# Editing a nanobody against a halobacterial output domain

The target is the halobacterial output domain-containing protein from Halobacteria.

Target sequence, possibly a single domain: MPESPHDRSNAGPQAYRTDGYSMISTRVVLVIADETGTEIDALPTLYETINPEALDQLVESATDRAVSVTFEYYNHRITVTGDGEIDVRPV

Starting nanobody, numbered sequentially along its chain: QVQLQESGGGLVQAGGSLRLSCAASGRSFSTYNIGWFRQAPGKEREFVATVFPKGGILVYADFVKGRFTLSRDNAKNMVYLQMNSLKPEDTAVYYCGATGGDGFTVLEVDYAYWGQGTQVTVSS

In silico complex, binder last:
């Protein structure tokens, strides 16, 4: 069961998320949009880089295995840890 | 369908470096997940790192993050594991393994093809 009511990260207009229901793949796109000042619908789809469902499943399984996932999207290197932290840096 | 051969193991002092290579032969190298696992005496084989075929996706076990770097050269059918700042607990036989391109997995049971392994020994 999710914890408290939906709370929003600093990811712009998406003011709500539920603990455990916000998908990492969605958060990656939002972080890149915020970092680059690019409208979400102007970004290449994440699917062109990685299957979003596969990324979500891999990160969820990574919580129990102490691993992190790194890939490139929209000229940034993105690292996602099993606890859901997202690090971005320009390539 | 794919044959794997590890190389680059050896004896090094703590703090030293080694570069492991995994040479693949067979068709469709570019479609396989290629990963490194290791097995110390008396322990189960454990995940170290994997590189997925699409998007340059890299997964590292936390215990090796920052010390090991995985890279993939599809033109040469090679995967490399650069190991720096080696510690005695890194002593193990290192295996490269391959699975099909559909799954994103770090689980040993999902890897269908394995090399013979290369011994890495890190002395104090």
């Amino acid at each position: 069961m999710p914890e408290s009511p939906h709370d929003r990260s600093n990811a712009g207009p998406q003011a709500y998320r539920t603990d455990g229901y916000s998908m990492i793949s969605t958060r990656v796109v939002l972080v890149i949009a915020d970092e680059t000042g690019t409208e979400i619908d102007a970004l290449p789809t994440l699917y062109e880089t990685i299957n979003p469902e596969a990324l979500d499943q891999l990160v969820e399984s990574a919580t129990d295995r102490a691993v992190s996932v790194t890939f490139e999207y929209y000229n940034h290197r993105i690292t996602v840890t099993g606890d859901g932290e997202i690090d971005v840096r320009p390539v | 369908q794919v044959q794997l051969q590890e190389s680059g193991g050896g004896l090094v002092q703590a703090g030293g470096s080694l570069r492991l290579s995994c040479a693949a032969s067979g068709r469709s190298f570019s479609t396989y997940n290629i990963g490194w696992f290791r097995q110390a005496p008396g322990k189960e084989r454990e995940f170290v790192a994997t590189v997925f075929p699409k998007g340059g996706i890299l997964v590292y076990a936390d215990f090796v993050k920052g010390r090991f770097t995985l890279s993939r050269d599809n033109a040469k059918n090679m995967v490399y594991l650069q190991m720096n700042s080696l510690k005695p607990e890194d002593t193990a036989v290192y295996y490269c393994g391959a699975t099909g391109g559909d799954g994103f997995t770090v689980l040993e049971v999902d890897y269908a093809y394995w090399g013979q392994g290369t011994q890495v020994t890190v002395s104090s």

All structures and binding effects described here are computed, not measured.

## I57M

Q: What happens when I57M puts methionine into the binder's CDR2?

A: The edit is predicted to improve binding. Isoleucine rests against target I50 and F71, and methionine keeps both while reaching target L55 and V69. Its flexible chain may suit this hydrophobic patch, where loop, helix and strand meet. Although binder F104 loses contact with target L58, the mutant becomes the parent sequence, on which subsequent edits are made.

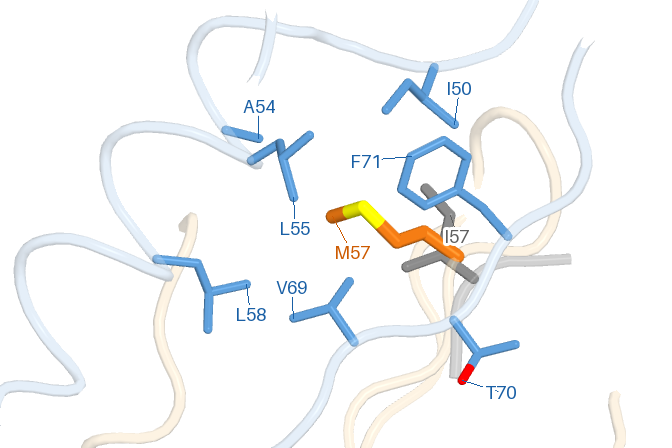
I57M with target I50, A54, L55, L58, V69, T70 and F71, showing the old side chain in gray, the new in orange and the target in blue. Only one of the repeated predictions is pictured each time, with dashes for its possible hydrogen bonds; only those that persist from model to model count as bonds in the text.

## L58P

Q: How does L58P, a proline at the next CDR2 position, fare?

A: Predicted binding is far weaker. Binder L58 forms a backbone hydrogen bond with T70 in the target's strand, whereas the mutant cannot be placed reliably. Proline lacks an amide hydrogen and restricts the backbone, so it probably disrupts this pairing. Leucine stays.

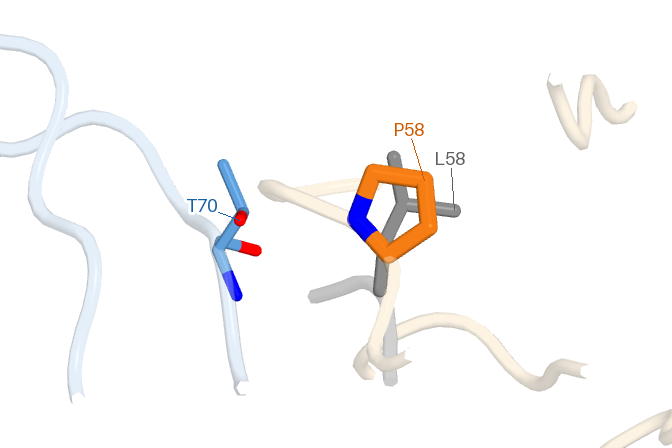
L58P laid onto the parent's pose, beside target T70.

## F104G

Q: What does F104G do by removing an aromatic side chain from CDR3?

A: The modelled interface improves greatly. Phenylalanine lies against target N51 and A54, while glycine hydrogen-bonds through its backbone to target Q57 and the backbone of target L58. Binder V106 gains packing with target L58 and a backbone hydrogen bond to target S61, and binder D62 bonds to target S68. Losing the bulky ring may let the loop settle against the helix. F104G joins I57M in the parent sequence.

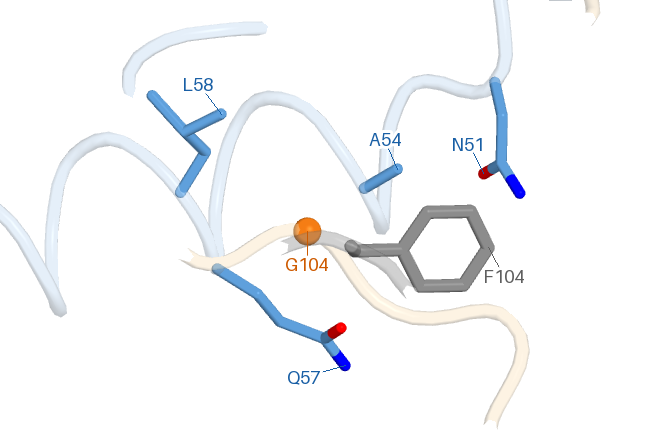
F104G with target N51, A54, Q57 and L58.

## G55F and G103T

Q: What follows when G55F and G103T replace glycines in CDR2 and CDR3?

A: The mutant ranks lower. Binder G55 grazes target T49, I50 and F71, but phenylalanine finds no lasting partner. Binder position 103 stays marginally in contact with target A54 and Q57. Binder K54 loses its hold on target Y47, T49 and I50, which suggests a disturbed CDR2, although the two edits cannot be separated. Neither is kept.

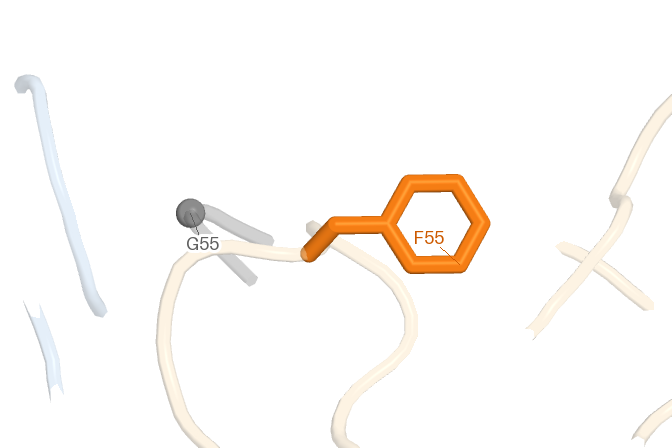
G55F with the old binder laid onto the new pose and no target residue near enough to draw.

## L58G and G103Q

Q: What is the effect of L58G in CDR2 together with G103Q in CDR3?

A: The pair is predicted to impair binding. Binder position 58 loses its backbone bond to target T70 and only skims the strand, perhaps because glycine is too flexible to hold the pairing. Binder Q103 just brushes target Q57. A new hydrogen bond from binder D102 to target N51 apparently does not make up the loss, and the parent sequence stands.

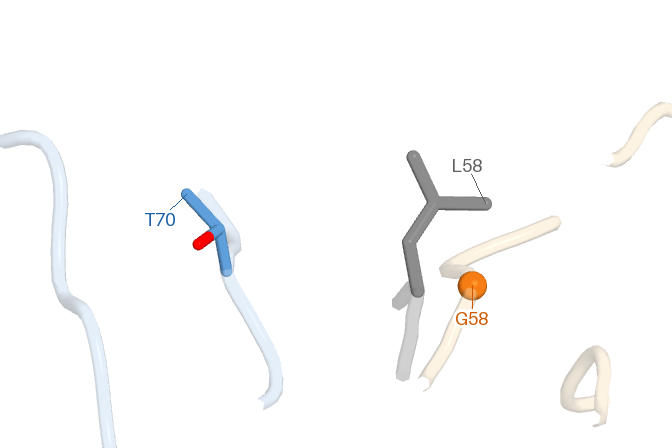
L58G beside target T70.

## G55D

Q: How does the binder respond to G55D, which adds a negative charge to CDR2?

A: This edit is predicted to destabilize the complex severely. Glycine sits at the edge of target T49, I50 and F71, and with aspartate no dependable pose emerges. There may be little room for a side chain, or the loop may need a backbone shape that favors glycine. Either would fit the G55F mutant too. G55 is retained.

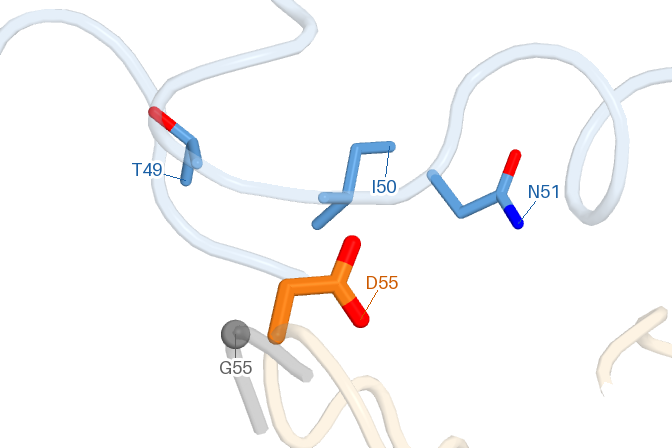
G55D laid onto the parent's pose, near target T49, I50 and N51.

## T50M and G103S

Q: What comes of combining T50M in CDR2 with G103S in CDR3?

A: Predicted binding is essentially unchanged. Binder position 50 hardly reaches target L58, whether it is threonine or the longer methionine. Serine at binder position 103 brushes target Q57, much as glycine brushes target A54 and Q57. Neither edit builds a firm contact, and neither is carried forward.

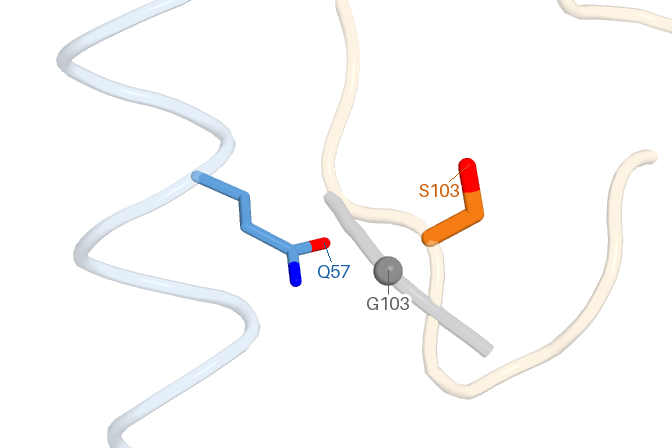
G103S beside target Q57.

## K54Y

Q: What happens when K54Y exchanges a CDR2 lysine for tyrosine?

A: The modelled interface deteriorates. Lysine hydrogen-bonds to the backbone of target Y47 and lies along target T49 and I50, while tyrosine makes no persistent contact. Binder G104 also loses its bond to target Q57, and binder V106 its packing with target L58. A slender chain with an amine tip seems to fit here better than a rigid ring, so K54 stays.

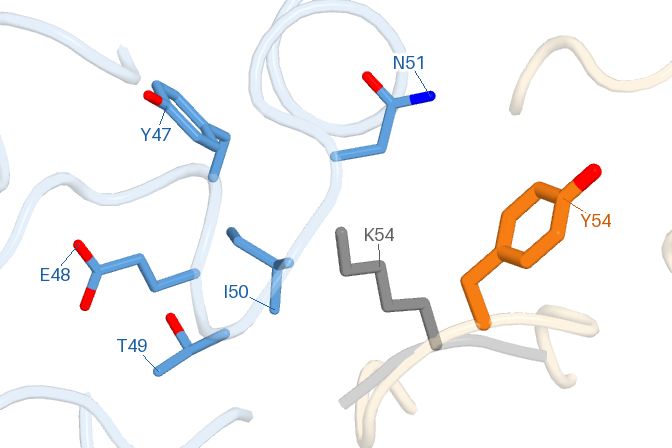
K54Y with target Y47, E48, T49, I50 and N51.

## G104Q

Q: How does G104Q, which adds a polar side chain to CDR3, compare with the parent sequence?

A: It ranks about the same. Glycine's backbone bonds to target Q57 and L58 give way to a glutamine hydrogen bond with target S61. Binder V106 loses its packing with target L58 and its bond to target S61, and binder D62 its bond to target S68. These losses cost so little that the benefit of F104G may come mainly from removing phenylalanine. Glycine remains.

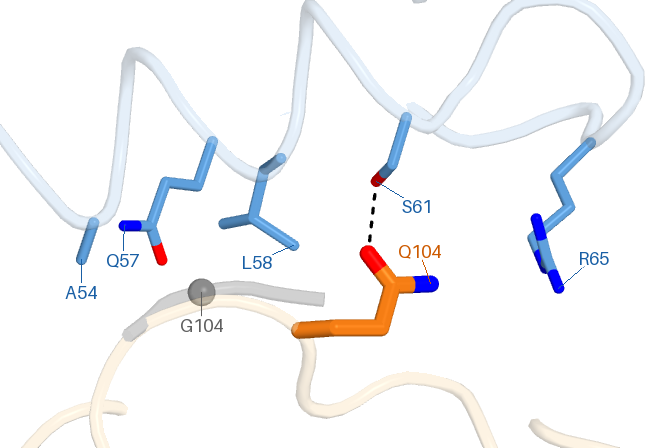
G104Q with target A54, Q57, L58, S61 and R65.

## L58P and V106T

Q: What results from pairing L58P in CDR2 with V106T in CDR3?

A: The mutant ranks far lower and has no trustworthy pose. In the parent sequence, binder L58 pairs with target T70, while binder V106 meets target L58 and A62 and bonds to target S61. Threonine brings a hydroxyl to that mostly nonpolar spot, but L58P alone is similarly damaging, so V106T cannot be judged. Both are dropped.

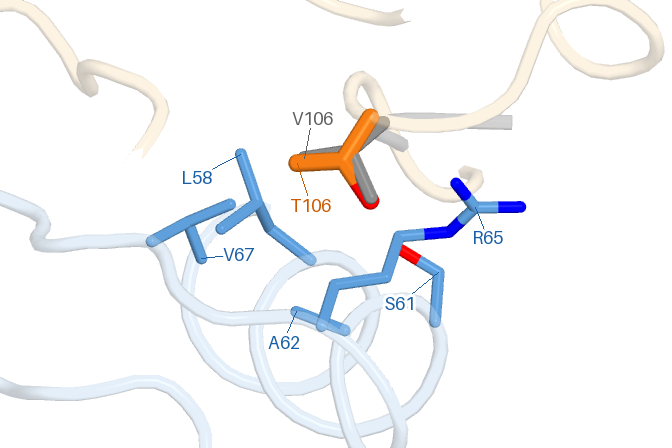
V106T laid onto the parent's pose, with target L58, S61, A62, R65 and V67.

## L58G

Q: What does the CDR2 edit L58G do on its own?

A: It is predicted to impair binding greatly. The parent sequence has a backbone bond to target T70, but the mutant finds no convincing placement. Leucine may help by favoring an extended backbone, which both glycine and proline support poorly. The milder loss with L58G and G103Q together hints that the glutamine partly compensates. Leucine is kept.

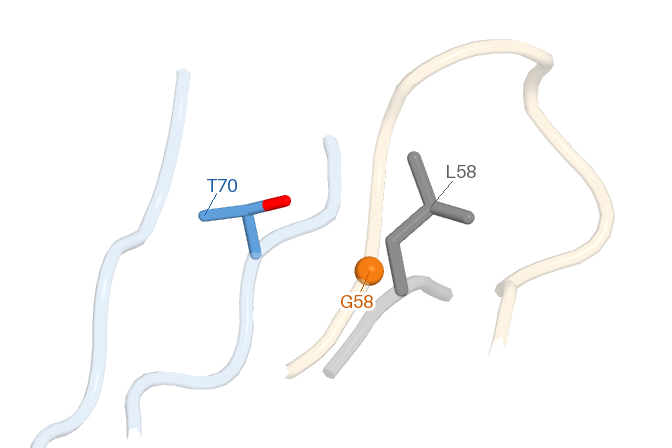
L58G laid onto the parent's pose, next to target T70.

## G103V and T105S

Q: How do G103V and T105S, both in CDR3, affect the complex?

A: Together they are predicted to stabilize it. Both positions remain peripheral, with binder V103 grazing target Q57 and binder S105, like threonine before it, grazing target L58 and S61. The gain appears at binder D102, which now hydrogen-bonds to target N51 and packs against it. A change in loop shape is plausible, though neither edit can be credited alone. Both enter the parent sequence.

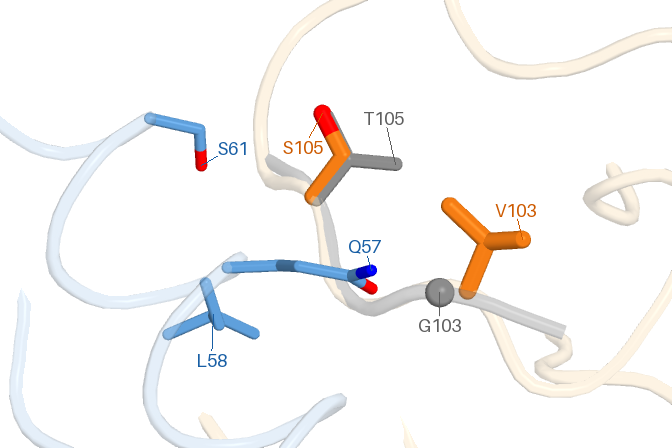
G103V and T105S with target Q57, L58 and S61.

## I34M

Q: What happens with I34M in CDR1?

A: The modelled interface holds about level. Neither isoleucine nor methionine makes lasting contact with the target, so this exchange of hydrophobic residues presumably has little to act on. The parent sequence keeps I34.

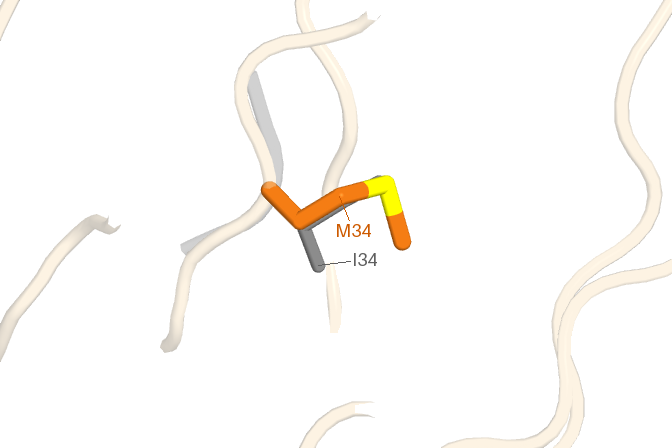
I34M, with no target residue close enough to draw.

## L107R

Q: What follows when L107R brings a positive charge into CDR3?

A: Predicted binding stays much the same. Leucine rests on target S61 and R65. Arginine keeps the first contact but sets its charge near the like charge of target R65, while binder V106 gains a backbone hydrogen bond to that residue. Repulsion and the new bond may roughly cancel. The edit is not adopted.

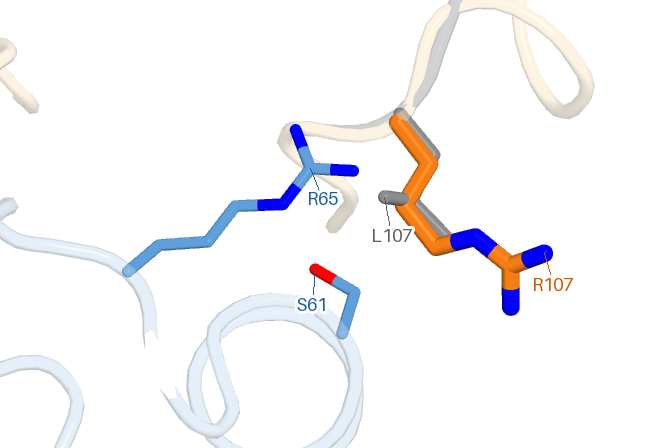
L107R with target S61 and R65.

## M57I

Q: How does M57I, which restores the starting residue in CDR2, fare?

A: Predicted binding is much weaker. Isoleucine holds target I50 and F71 but gives up methionine's contacts with target L55 and V69. Binder K54 no longer lies against target T49 and I50, and binder V59 leaves target V67, although binder F52 gains target I50. The cost may reflect this wider rearrangement of CDR2. Methionine stays in the parent sequence.

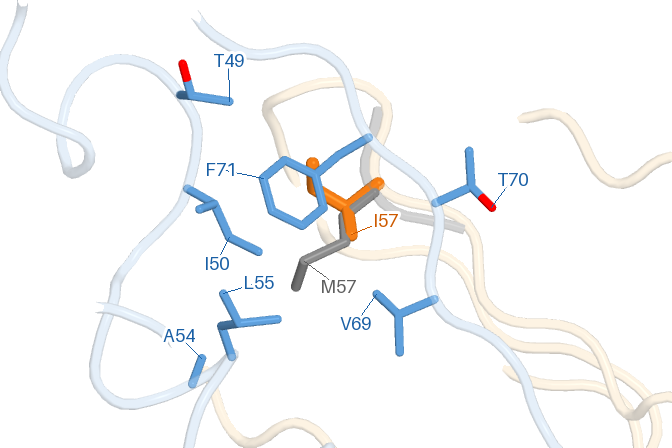
M57I with target T49, I50, A54, L55, V69, T70 and F71.

## P53S and M57V

Q: What is the effect of making P53S and M57V together in CDR2?

A: Predicted binding is stronger. Valine, like isoleucine, reaches only target I50 and F71, and binder position 53 has no stable contact before or after. Binder F52 gains target L55, while binder V59 loses target V67. The contacts at position 57 do not explain the contrast with M57I. Replacing proline may relax the loop, and binder K54 keeps its packing this time, but neither edit is tested alone. Both are carried forward.

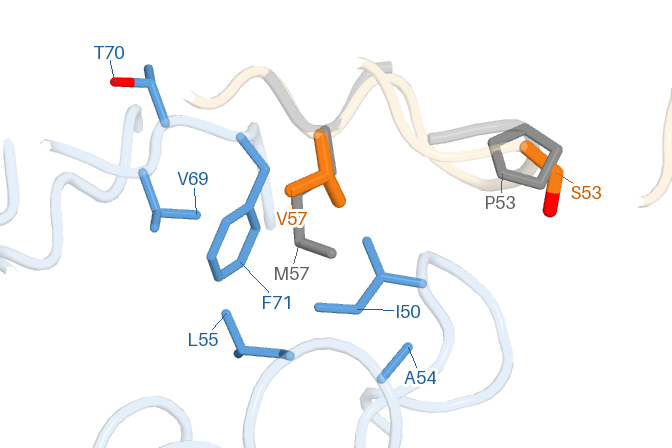
P53S and M57V with target I50, A54, L55, V69, T70 and F71.

## F52I

Q: What does F52I do by swapping a CDR2 ring for a branched side chain?

A: The modelled interface deteriorates sharply. Phenylalanine covers A54, L55 and L58 on the target's helix, whereas isoleucine scarcely reaches target L58. Binder G104 loses its bond to target Q57 and binder V106 its packing with target L58, though binder L107 gains contact with target R65. The broad ring probably seats the helix against both loops. F52 is retained.

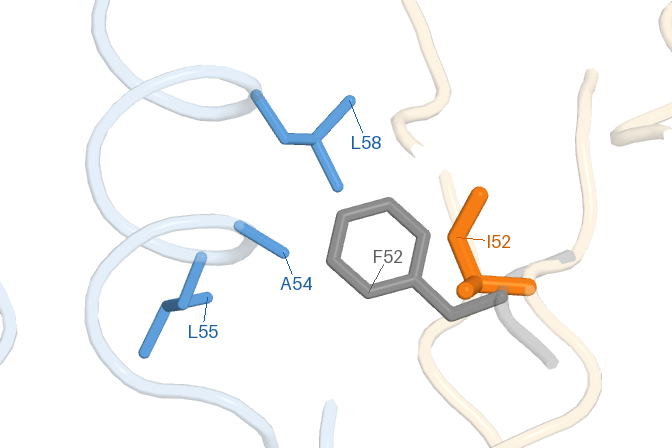
F52I with target A54, L55 and L58.

## The final design

The best design overall carries P53S, I57V, G103V, F104G and T105S relative to the start. It ranks far higher than the starting nanobody, and its interface is predicted with confidence.

Final sequence: QVQLQESGGGLVQAGGSLRLSCAASGRSFSTYNIGWFRQAPGKEREFVATVFSKGGVLVYADFVKGRFTLSRDNAKNMVYLQMNSLKPEDTAVYYCGATGGDVGSVLEVDYAYWGQGTQVTVSS

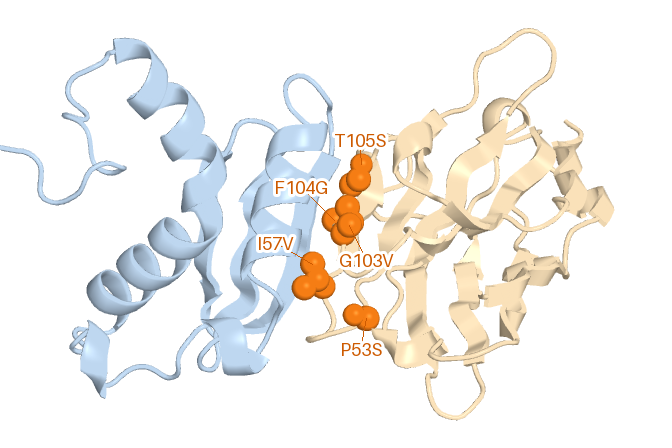
The final complex, with the target in pale blue, the binder in pale orange and side chains that differ from the start as orange spheres.

## What this target wants from a binder

The predictions favor backbone pairing along the target's strand and adjoining loop, with binder L58, Y60 and D62 bonded to target T70, S68 and A66. Hydrophobic side chains pack alongside: an aromatic binder F52 on target A54, L55 and L58, binder V59 on target L58 and V69, and binder F47 on target V67. Against target I50 and F71, binder position 57 does well as methionine, or as valine together with S53.

Around this core, the models favor a lysine at binder position 54 reaching the backbone of target Y47, and binder D102 meeting target N51. Along the helix, glycine or glutamine suits binder position 104, with binder V106 and L107 packing nearby.

The predictions argue against proline or glycine at binder position 58, replacing binder G55, and placing isoleucine at 52 or 57, tyrosine at 54 or phenylalanine at 104 of the binder.